The target is a ketosteroid isomerase-like protein from Propionibacteriales.

Target sequence: MTSTPDLHTAAQAFVAEAERMTNQRDVDGIRDVFAEDGHQVAVLDGILIESRGIDEIHSAWRTMCAFMERRAMFVEKSLVAADRTTIVNEWTGTVAGRRSARGIEVWRRGEDGRVVDQRLYGFLDPRPESSPVAGLRMLASHPLTALALARARRNP

Starting minibinder sequence: LSNLEFFVRLSETRDKSDDEVFALLDRRSKGLSPSEQASYDVFMHVHAKIYLGYDDPSDGIDVDNLTDDQEAKLVEGAKIVNRLEVMPDN

The two are predicted to dock like this:
């Protein structure tokens, strides 16, 4: 019988620590998570935020922690899958008291256990109410696409 | 303006009521150049026709058949509205 690391238990501990760091705004703790040449890409509400290297990741994380504190954002993270190099978790959460935030994170780790690549896909407001301002933001974000959709609805 | 700062600013405006957002855009639009104002106006008219049900045929805008100039103004107006919505308060 050979000793084998318990991947599931280690992955759950990783996800639990990521949850703690988020909810406790552990700005400096991120430096223990990522490799020095780590790469992070987040797509949040359709906006792409990319950071290369630990200093950019730390700076972006500081900004996000300040934002999450101002907005009273809190998350629950759940392990979905893990193998030797990859951990996938889902998360749900509240923003300003409203439980609507959700997403997924893919973490790829090197041999030392540090994250070399992380992808975050999330929505803080995945289903905004239909409103004049929701229409304005859709038209402002993708004016020709929004126009084409409006024309299709008007001329089925 | 970095994508992170744009995200933060936009997310903060999503707590405002519709009336507050339109009032904010109206106040900030007063600083636009005449060229920018023309584009902003095309955008706001198209928005009103698509999403508000206000159809004033005297404005010369037919959503189903925009001129090339109106389409260019719509695209430029979208950029202006994005900028105005996320301007810092300080």
């Amino acid at each position: 019988m050979t000793s084998t690391p318990d991947l599931h238990t280690a992955a759950q501990a990783f996800v639990a620590e990521a949850e703690r760091m988020t909810n406790q705004r552990d700005v400096d703790g991120i430096r223990d998570v990522f490799a020095e040449d780590g790469h992070q890409v987040a797509v949040l509400d359709g906006i792409l935020i990319e950071s290369r290297g630990i200093d950019e990741i730390h700076s972006a994380w500081r900004t996000m922690c300040a934002f999450m504190e101002r907005r009273a954002m809190f998350v629950e993270k759940s392990l979905v899958a893990a193998d030797r190099t990859t951990i996938v978790n889902e998360w749900t959460g509240t923003v300003a008291g409203r439980r609507s935030a959700r997403g997924i994170e893919v973490w790829r780790r090197g041999e030392d256990g540090r994250v070399v690549d992380q992808r975050l896909y999330g929505f803080l407001d995945p289903r905004p109410e239909s409103s004049p301002v929701a229409g304005l933001r859709m038209l402002a974000s993708h004016p020709l696409t929004a126009l084409a959709l409006a024309r299709a609805r008007r001329n089925p | 303006l970095s994508n992170l700062e744009f995200f933060v600013r936009l997310s903060e405006t999503r707590d405002k009521s519709d009336d507050e957002v339109f009032a904010l855009l109206d106040r900030r639009s007063k600083g636009l150049s005449p060229s920018e104002q023309a584009s902003y106006d095309v955008f706001m008219h198209v928005h009103a026709k698509i999403y508000l049900g206000y159809d004033d045929p005297s404005d010369g805008i037919d959503v189903d058949n925009l001129t090339d100039d109106q389409e260019a103004k719509l695209v430029e107006g979208a950029k202006i509205v994005n900028r105005l919505e996320v301007m810092p308060d300080n």

Nothing here was measured in a lab: all structures and effects on binding are computed predictions.

## Mutant 1: H47Y

H47Y left predicted binding essentially unchanged, so the starting sequence remained the working design. His47, in the binder's third helix, touched the target's Pro132 and Leu136 and hydrogen-bonded to both backbones. Tyrosine kept the bond to Pro132 and lay against Gly135 and Leu136, while binder Asp18 gained a salt bridge to target Arg127.

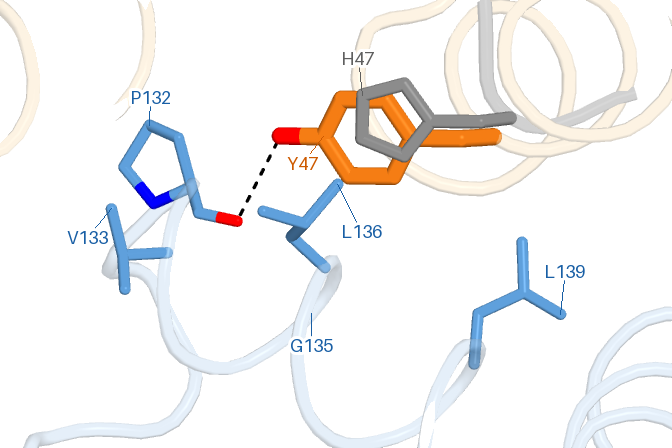
H47Y near target Pro132, Gly135 and Leu136, with the old side chain in gray, the new one in orange and target residues in blue. Only one of the repeated predictions is pictured each time, with dashes for its possible hydrogen bonds; only those that persist from model to model count as bonds in the text.

## Mutant 2: D18N/N82Y

D18N/N82Y came out behind in the prediction and was dropped. In helix 2, Asn18 kept its predecessor's contact with target Val133 and added Pro132. In helix 4, Tyr82 still touched target Ala140 but lacked Asn82's hydrogen bond to that backbone. The missing bond is a plausible cost, though neither substitution was tried alone.

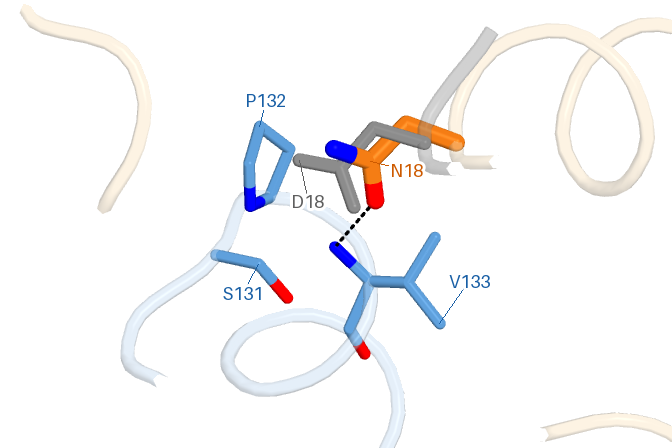
D18N beside target Ser131, Pro132 and Val133.

## Mutant 3: E12Q/E71L

The prediction for E12Q/E71L was about level with the working design, which stayed. Gln12 gave up helix 1's salt bridge to target Arg70, and Leu71 in helix 4 rested on target Leu144 as glutamate had. Binder Lys16 and Asp18 formed new polar contacts with target Arg127, which may have offset the lost bridge.

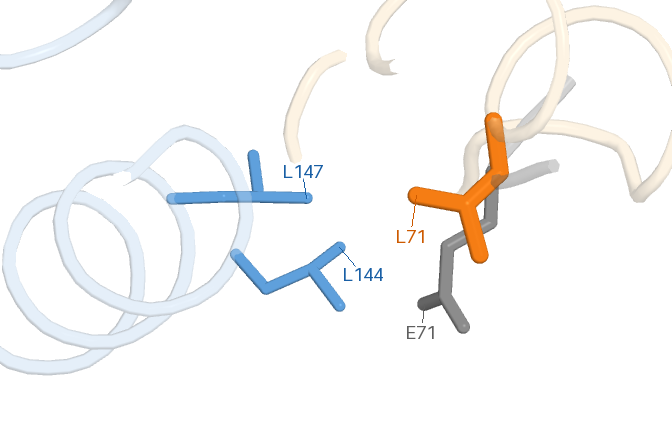
E71L with target Leu144 and Leu147.

## Mutant 4: L10Y/H47F

L10Y/H47F brought neither a predicted gain nor a loss, and was set aside. Tyr10 in helix 1 settled against target Ile47, which leucine had only grazed. Phe47 covered target Pro132, Gly135 and Leu136, but its ring could not make histidine's hydrogen bonds.

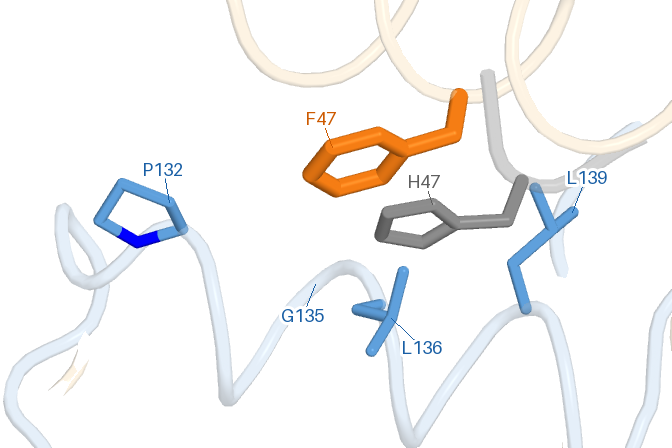
H47F from the double mutant, among target Pro132, Gly135, Leu136 and Leu139.

## Mutant 5: H45K

With H45K, predicted binding held steady and the working design stood. Neither histidine nor lysine at this helix 3 position made lasting contact with the target, which probably explains the indifference.

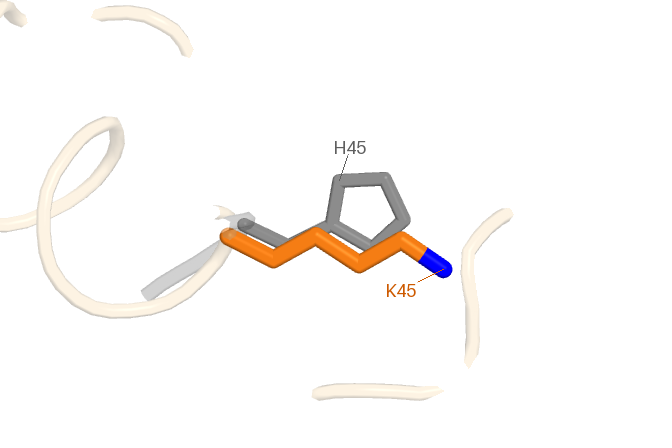
H45K, with no target residue near enough to draw.

## Mutant 6: H47F

On its own, H47F roughly tied in the prediction and was not kept. Phenylalanine again traded the hydrogen bonds to target Pro132 and Leu136 for added contact with Gly135. Since histidine, tyrosine and phenylalanine fared alike, a ring filling this space may matter more than its polar atoms. The tie also suggests that L10Y had contributed little.

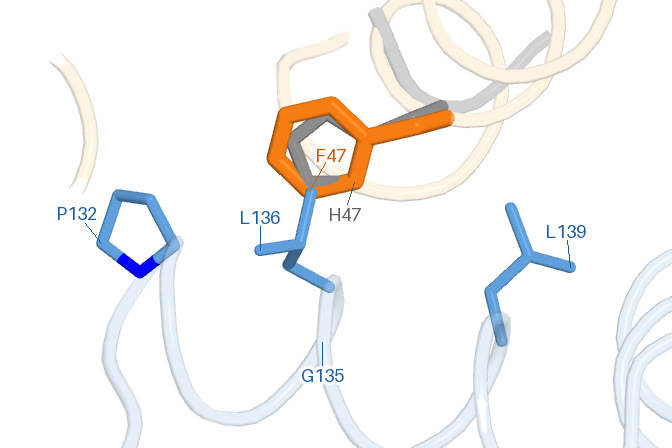
H47F alone, with target Pro132, Gly135, Leu136 and Leu139.

## Mutant 7: L74E

L74E produced a predicted loss and was discarded. Leu74 in helix 4 had nestled against target Leu139 and Pro143. Glutamate kept only Pro143, and binder Phe22 lost touch with target Leu136. A carboxylate is costly to pull out of water, and this greasy patch likely offered nothing in return.

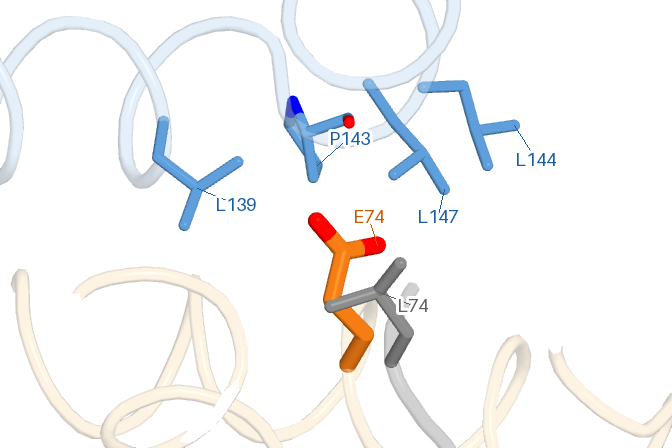
L74E facing target Leu139, Pro143, Leu144 and Leu147.

## Mutant 8: V63E/L66Q

V63E/L66Q made no appreciable difference to the prediction and was not adopted. Both positions lie in the binder loop before helix 4. Glu63 retained the backbone hydrogen bond to target Arg151 and added a salt bridge to Arg154, while Gln66 took over leucine's contact with target Leu147. Nearby, binder Asp64 swapped a hydrogen bond to target Asn155 for one to Arg151. Salt bridges often earn little when they compete with water, as may have happened here.

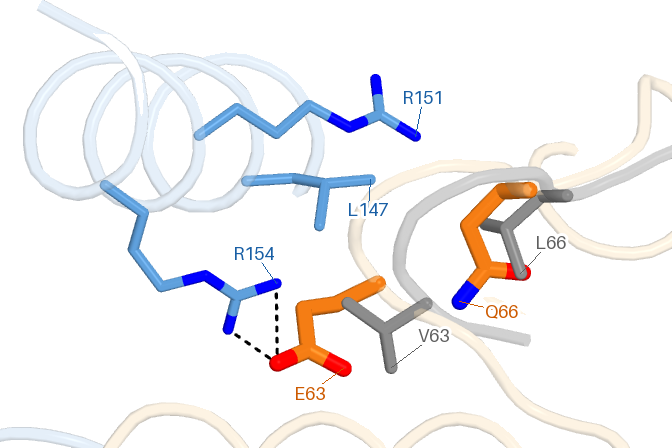
V63E/L66Q alongside target Leu147, Arg151 and Arg154.

## Mutant 9: L25V/D64E

The prediction put L25V/D64E behind, leaving the working design in place. In helix 2, the shorter Val25 no longer reached target Leu136. In the loop, Glu64 kept the hydrogen bond to target Asn155 but lost the salt bridge to Arg154. Either could be responsible, since even conservative substitutions change a side chain's reach.

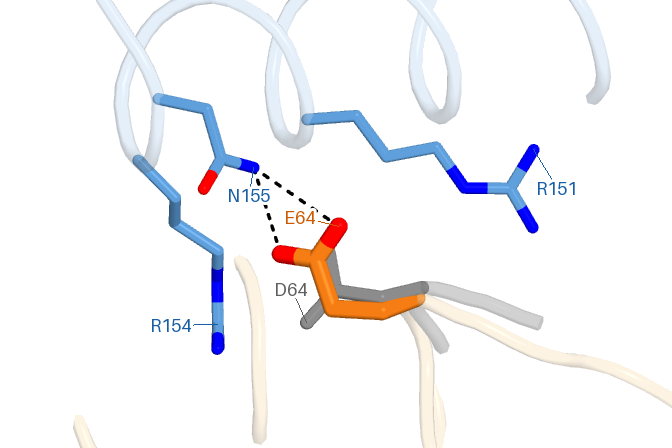
D64E near target Arg151, Arg154 and Asn155.

## Mutant 10: D15E

D15E was neutral in the prediction and went no further. From the loop after helix 1, either acid formed a salt bridge with target Arg71. The longer glutamate also leaned on that arginine, with no evident benefit.

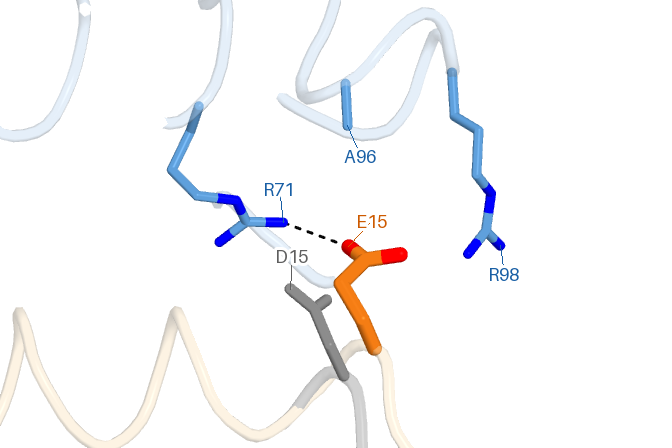
D15E with target Arg71, Ala96 and Arg98.

## Mutant 11: R14Y/H45K

R14Y/H45K gave a large predicted gain and became the working design. Arg14, at the end of helix 1, had paired with target Asp45 but sat close to the like charge of target Arg137. Tyr14 hydrogen-bonded to Asp45, still touched Arg137 and spread across Leu124, Asp125 and Pro126. Binder Thr13 and Lys16 also gained backbone hydrogen bonds to target Arg127.

Lys45 made no lasting contact and had been neutral alone, so the tyrosine most likely deserves the credit. It appears to have relieved charge repulsion while adding a broad packing surface.

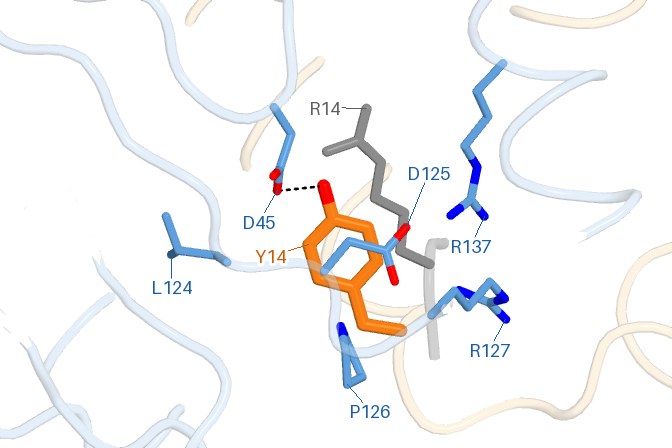
R14Y amid target Asp45, Leu124, Asp125, Pro126, Arg127 and Arg137.

## Mutant 12: F6M/T13K

F6M/T13K fell far behind the new working design in the prediction and was rejected. In helix 1, Met6 maintained phenylalanine's contact with target Ile47. Thr13 had hydrogen-bonded to target Arg127 and Arg137, whereas Lys13 merely brushed Asp45 and Arg137, and binder Tyr14 slipped off target Pro126. A positive charge near those arginines may have unsettled the region, although losing the Phe6 ring could also have contributed.

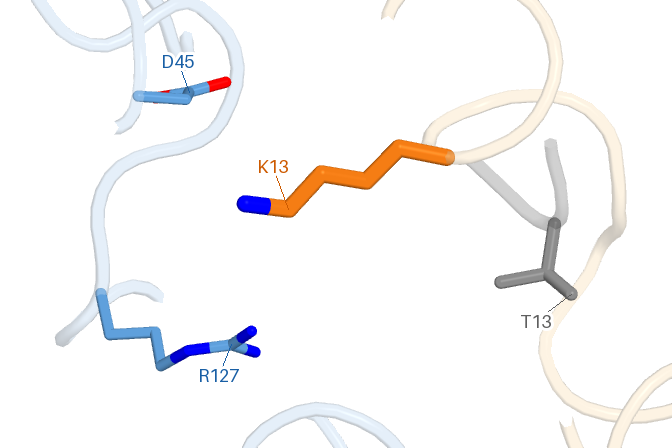
T13K near target Asp45 and Arg127, with the old binder overlaid on the new pose.

## Mutant 13: V46T

V46T scarcely moved the prediction, so valine stayed. Threonine has a similar branched shape and preserved this helix 3 contact with target Leu139, apparently accommodating its hydroxyl at little cost.

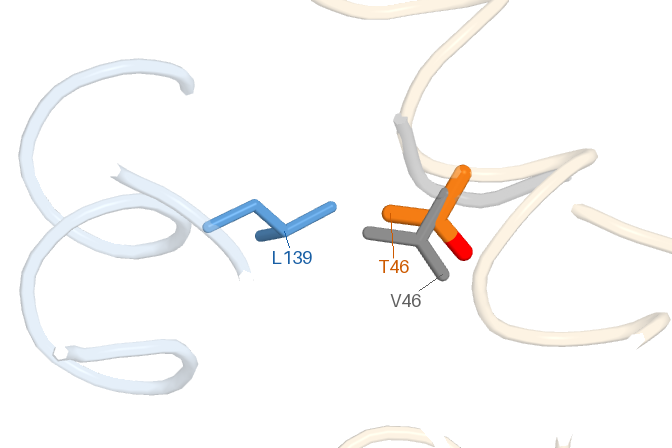
V46T next to target Leu139.

## Mutant 14: E85L

E85L came out ahead in the prediction and joined the working design. Glu85 in helix 4 had formed a salt bridge with target Arg137, whereas leucine sat against target Leu136. Arg137 gained a hydrogen bond with binder Asn82 and lost one with Thr13. Extending the hydrophobic cluster around Leu136 seems to have been worth more than the charge pair, perhaps because the arginine still had a partner.

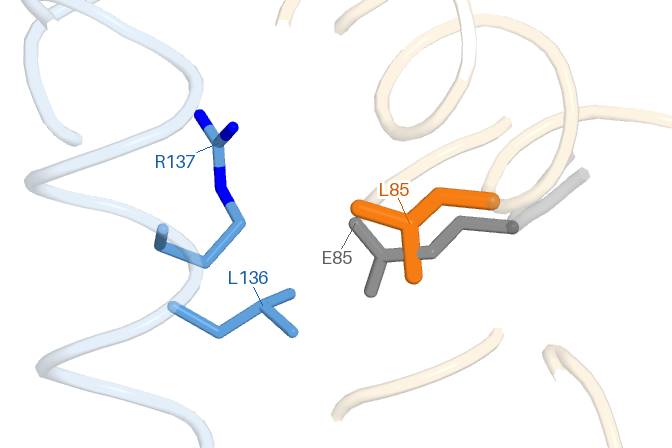
E85L beside target Leu136 and Arg137.

## Mutant 15: Y14W

Y14W drew about even in the prediction, and tyrosine was retained. Tryptophan stayed on target Leu124, Asp125 and Pro126, reached Phe67 and Val95, and hydrogen-bonded to Asp125 in place of Asp45. The site appears to accept either aromatic hydrogen-bond donor, with no reward for extra bulk.

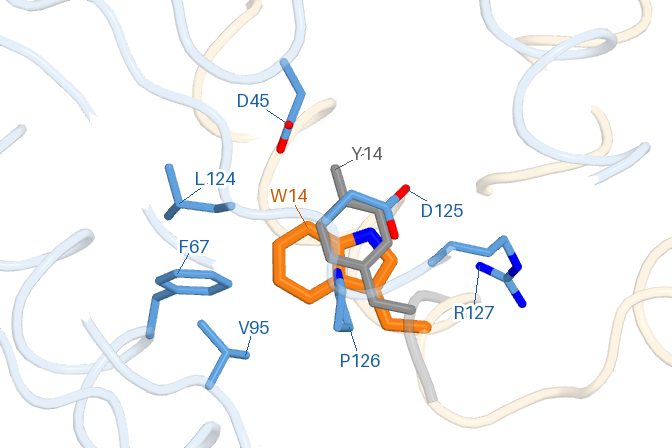
Y14W surrounded by target Asp45, Phe67, Val95, Leu124, Asp125 and Pro126.

## Mutant 16: N3M/F43L

N3M/F43L led to a large predicted loss and was not carried forward. In helix 1, Asn3 had touched target Ile47 and hydrogen-bonded to the Leu48 backbone, while methionine touched only Ile49. In helix 3, Phe43 had spanned target Leu136, Leu139 and Ala140, and leucine kept only Leu139. Binder Leu25 and Met44 also came away from Leu136. Two separate anchors seem to have weakened, and their shares of the loss cannot be separated.

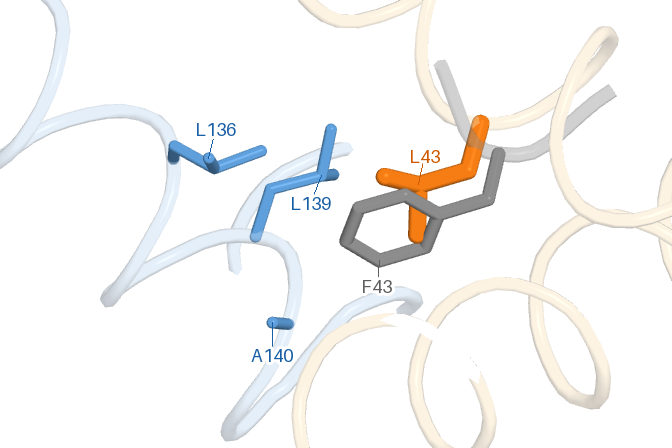
F43L opposite target Leu136, Leu139 and Ala140.

## What this target wants

The best design carried R14Y/H45K/E85L and came out far ahead of the start in the prediction, with a confidently modelled interface.

Final sequence: LSNLEFFVRLSETYDKSDDEVFALLDRRSKGLSPSEQASYDVFMKVHAKIYLGYDDPSDGIDVDNLTDDQEAKLVEGAKIVNRLLVMPDN

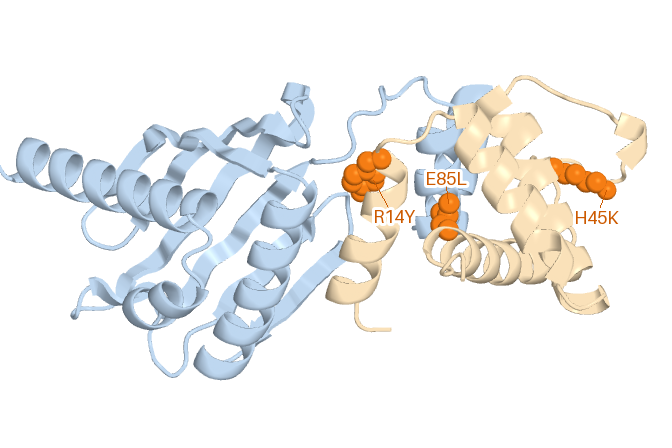
The final complex, with the target in pale blue, the binder in pale orange and the side chains changed by R14Y/H45K/E85L as orange spheres.

The predictions favor an uncharged aromatic that can donate a hydrogen bond, tyrosine or tryptophan, at binder position 14, lying over target Leu124 to Pro126. They also favor hydrophobic cover for the target helix around Leu136 to Pro143, with leucine preferred to glutamate at binder positions 74 and 85. Binder position 47 accepted all three rings tried, while 15, 45 and 46 tolerated modest changes.

Evidence from paired substitutions is less certain, but supports keeping the binder's Phe6, Leu25 and Phe43 for packing, and Asn3, Thr13, Asp64 and Asn82 for polar contacts. The predictions argue against positive charge near target Arg137, acids on the hydrophobic patch and smaller side chains around target Leu136. Extra salt bridges did not reliably bring a predicted gain.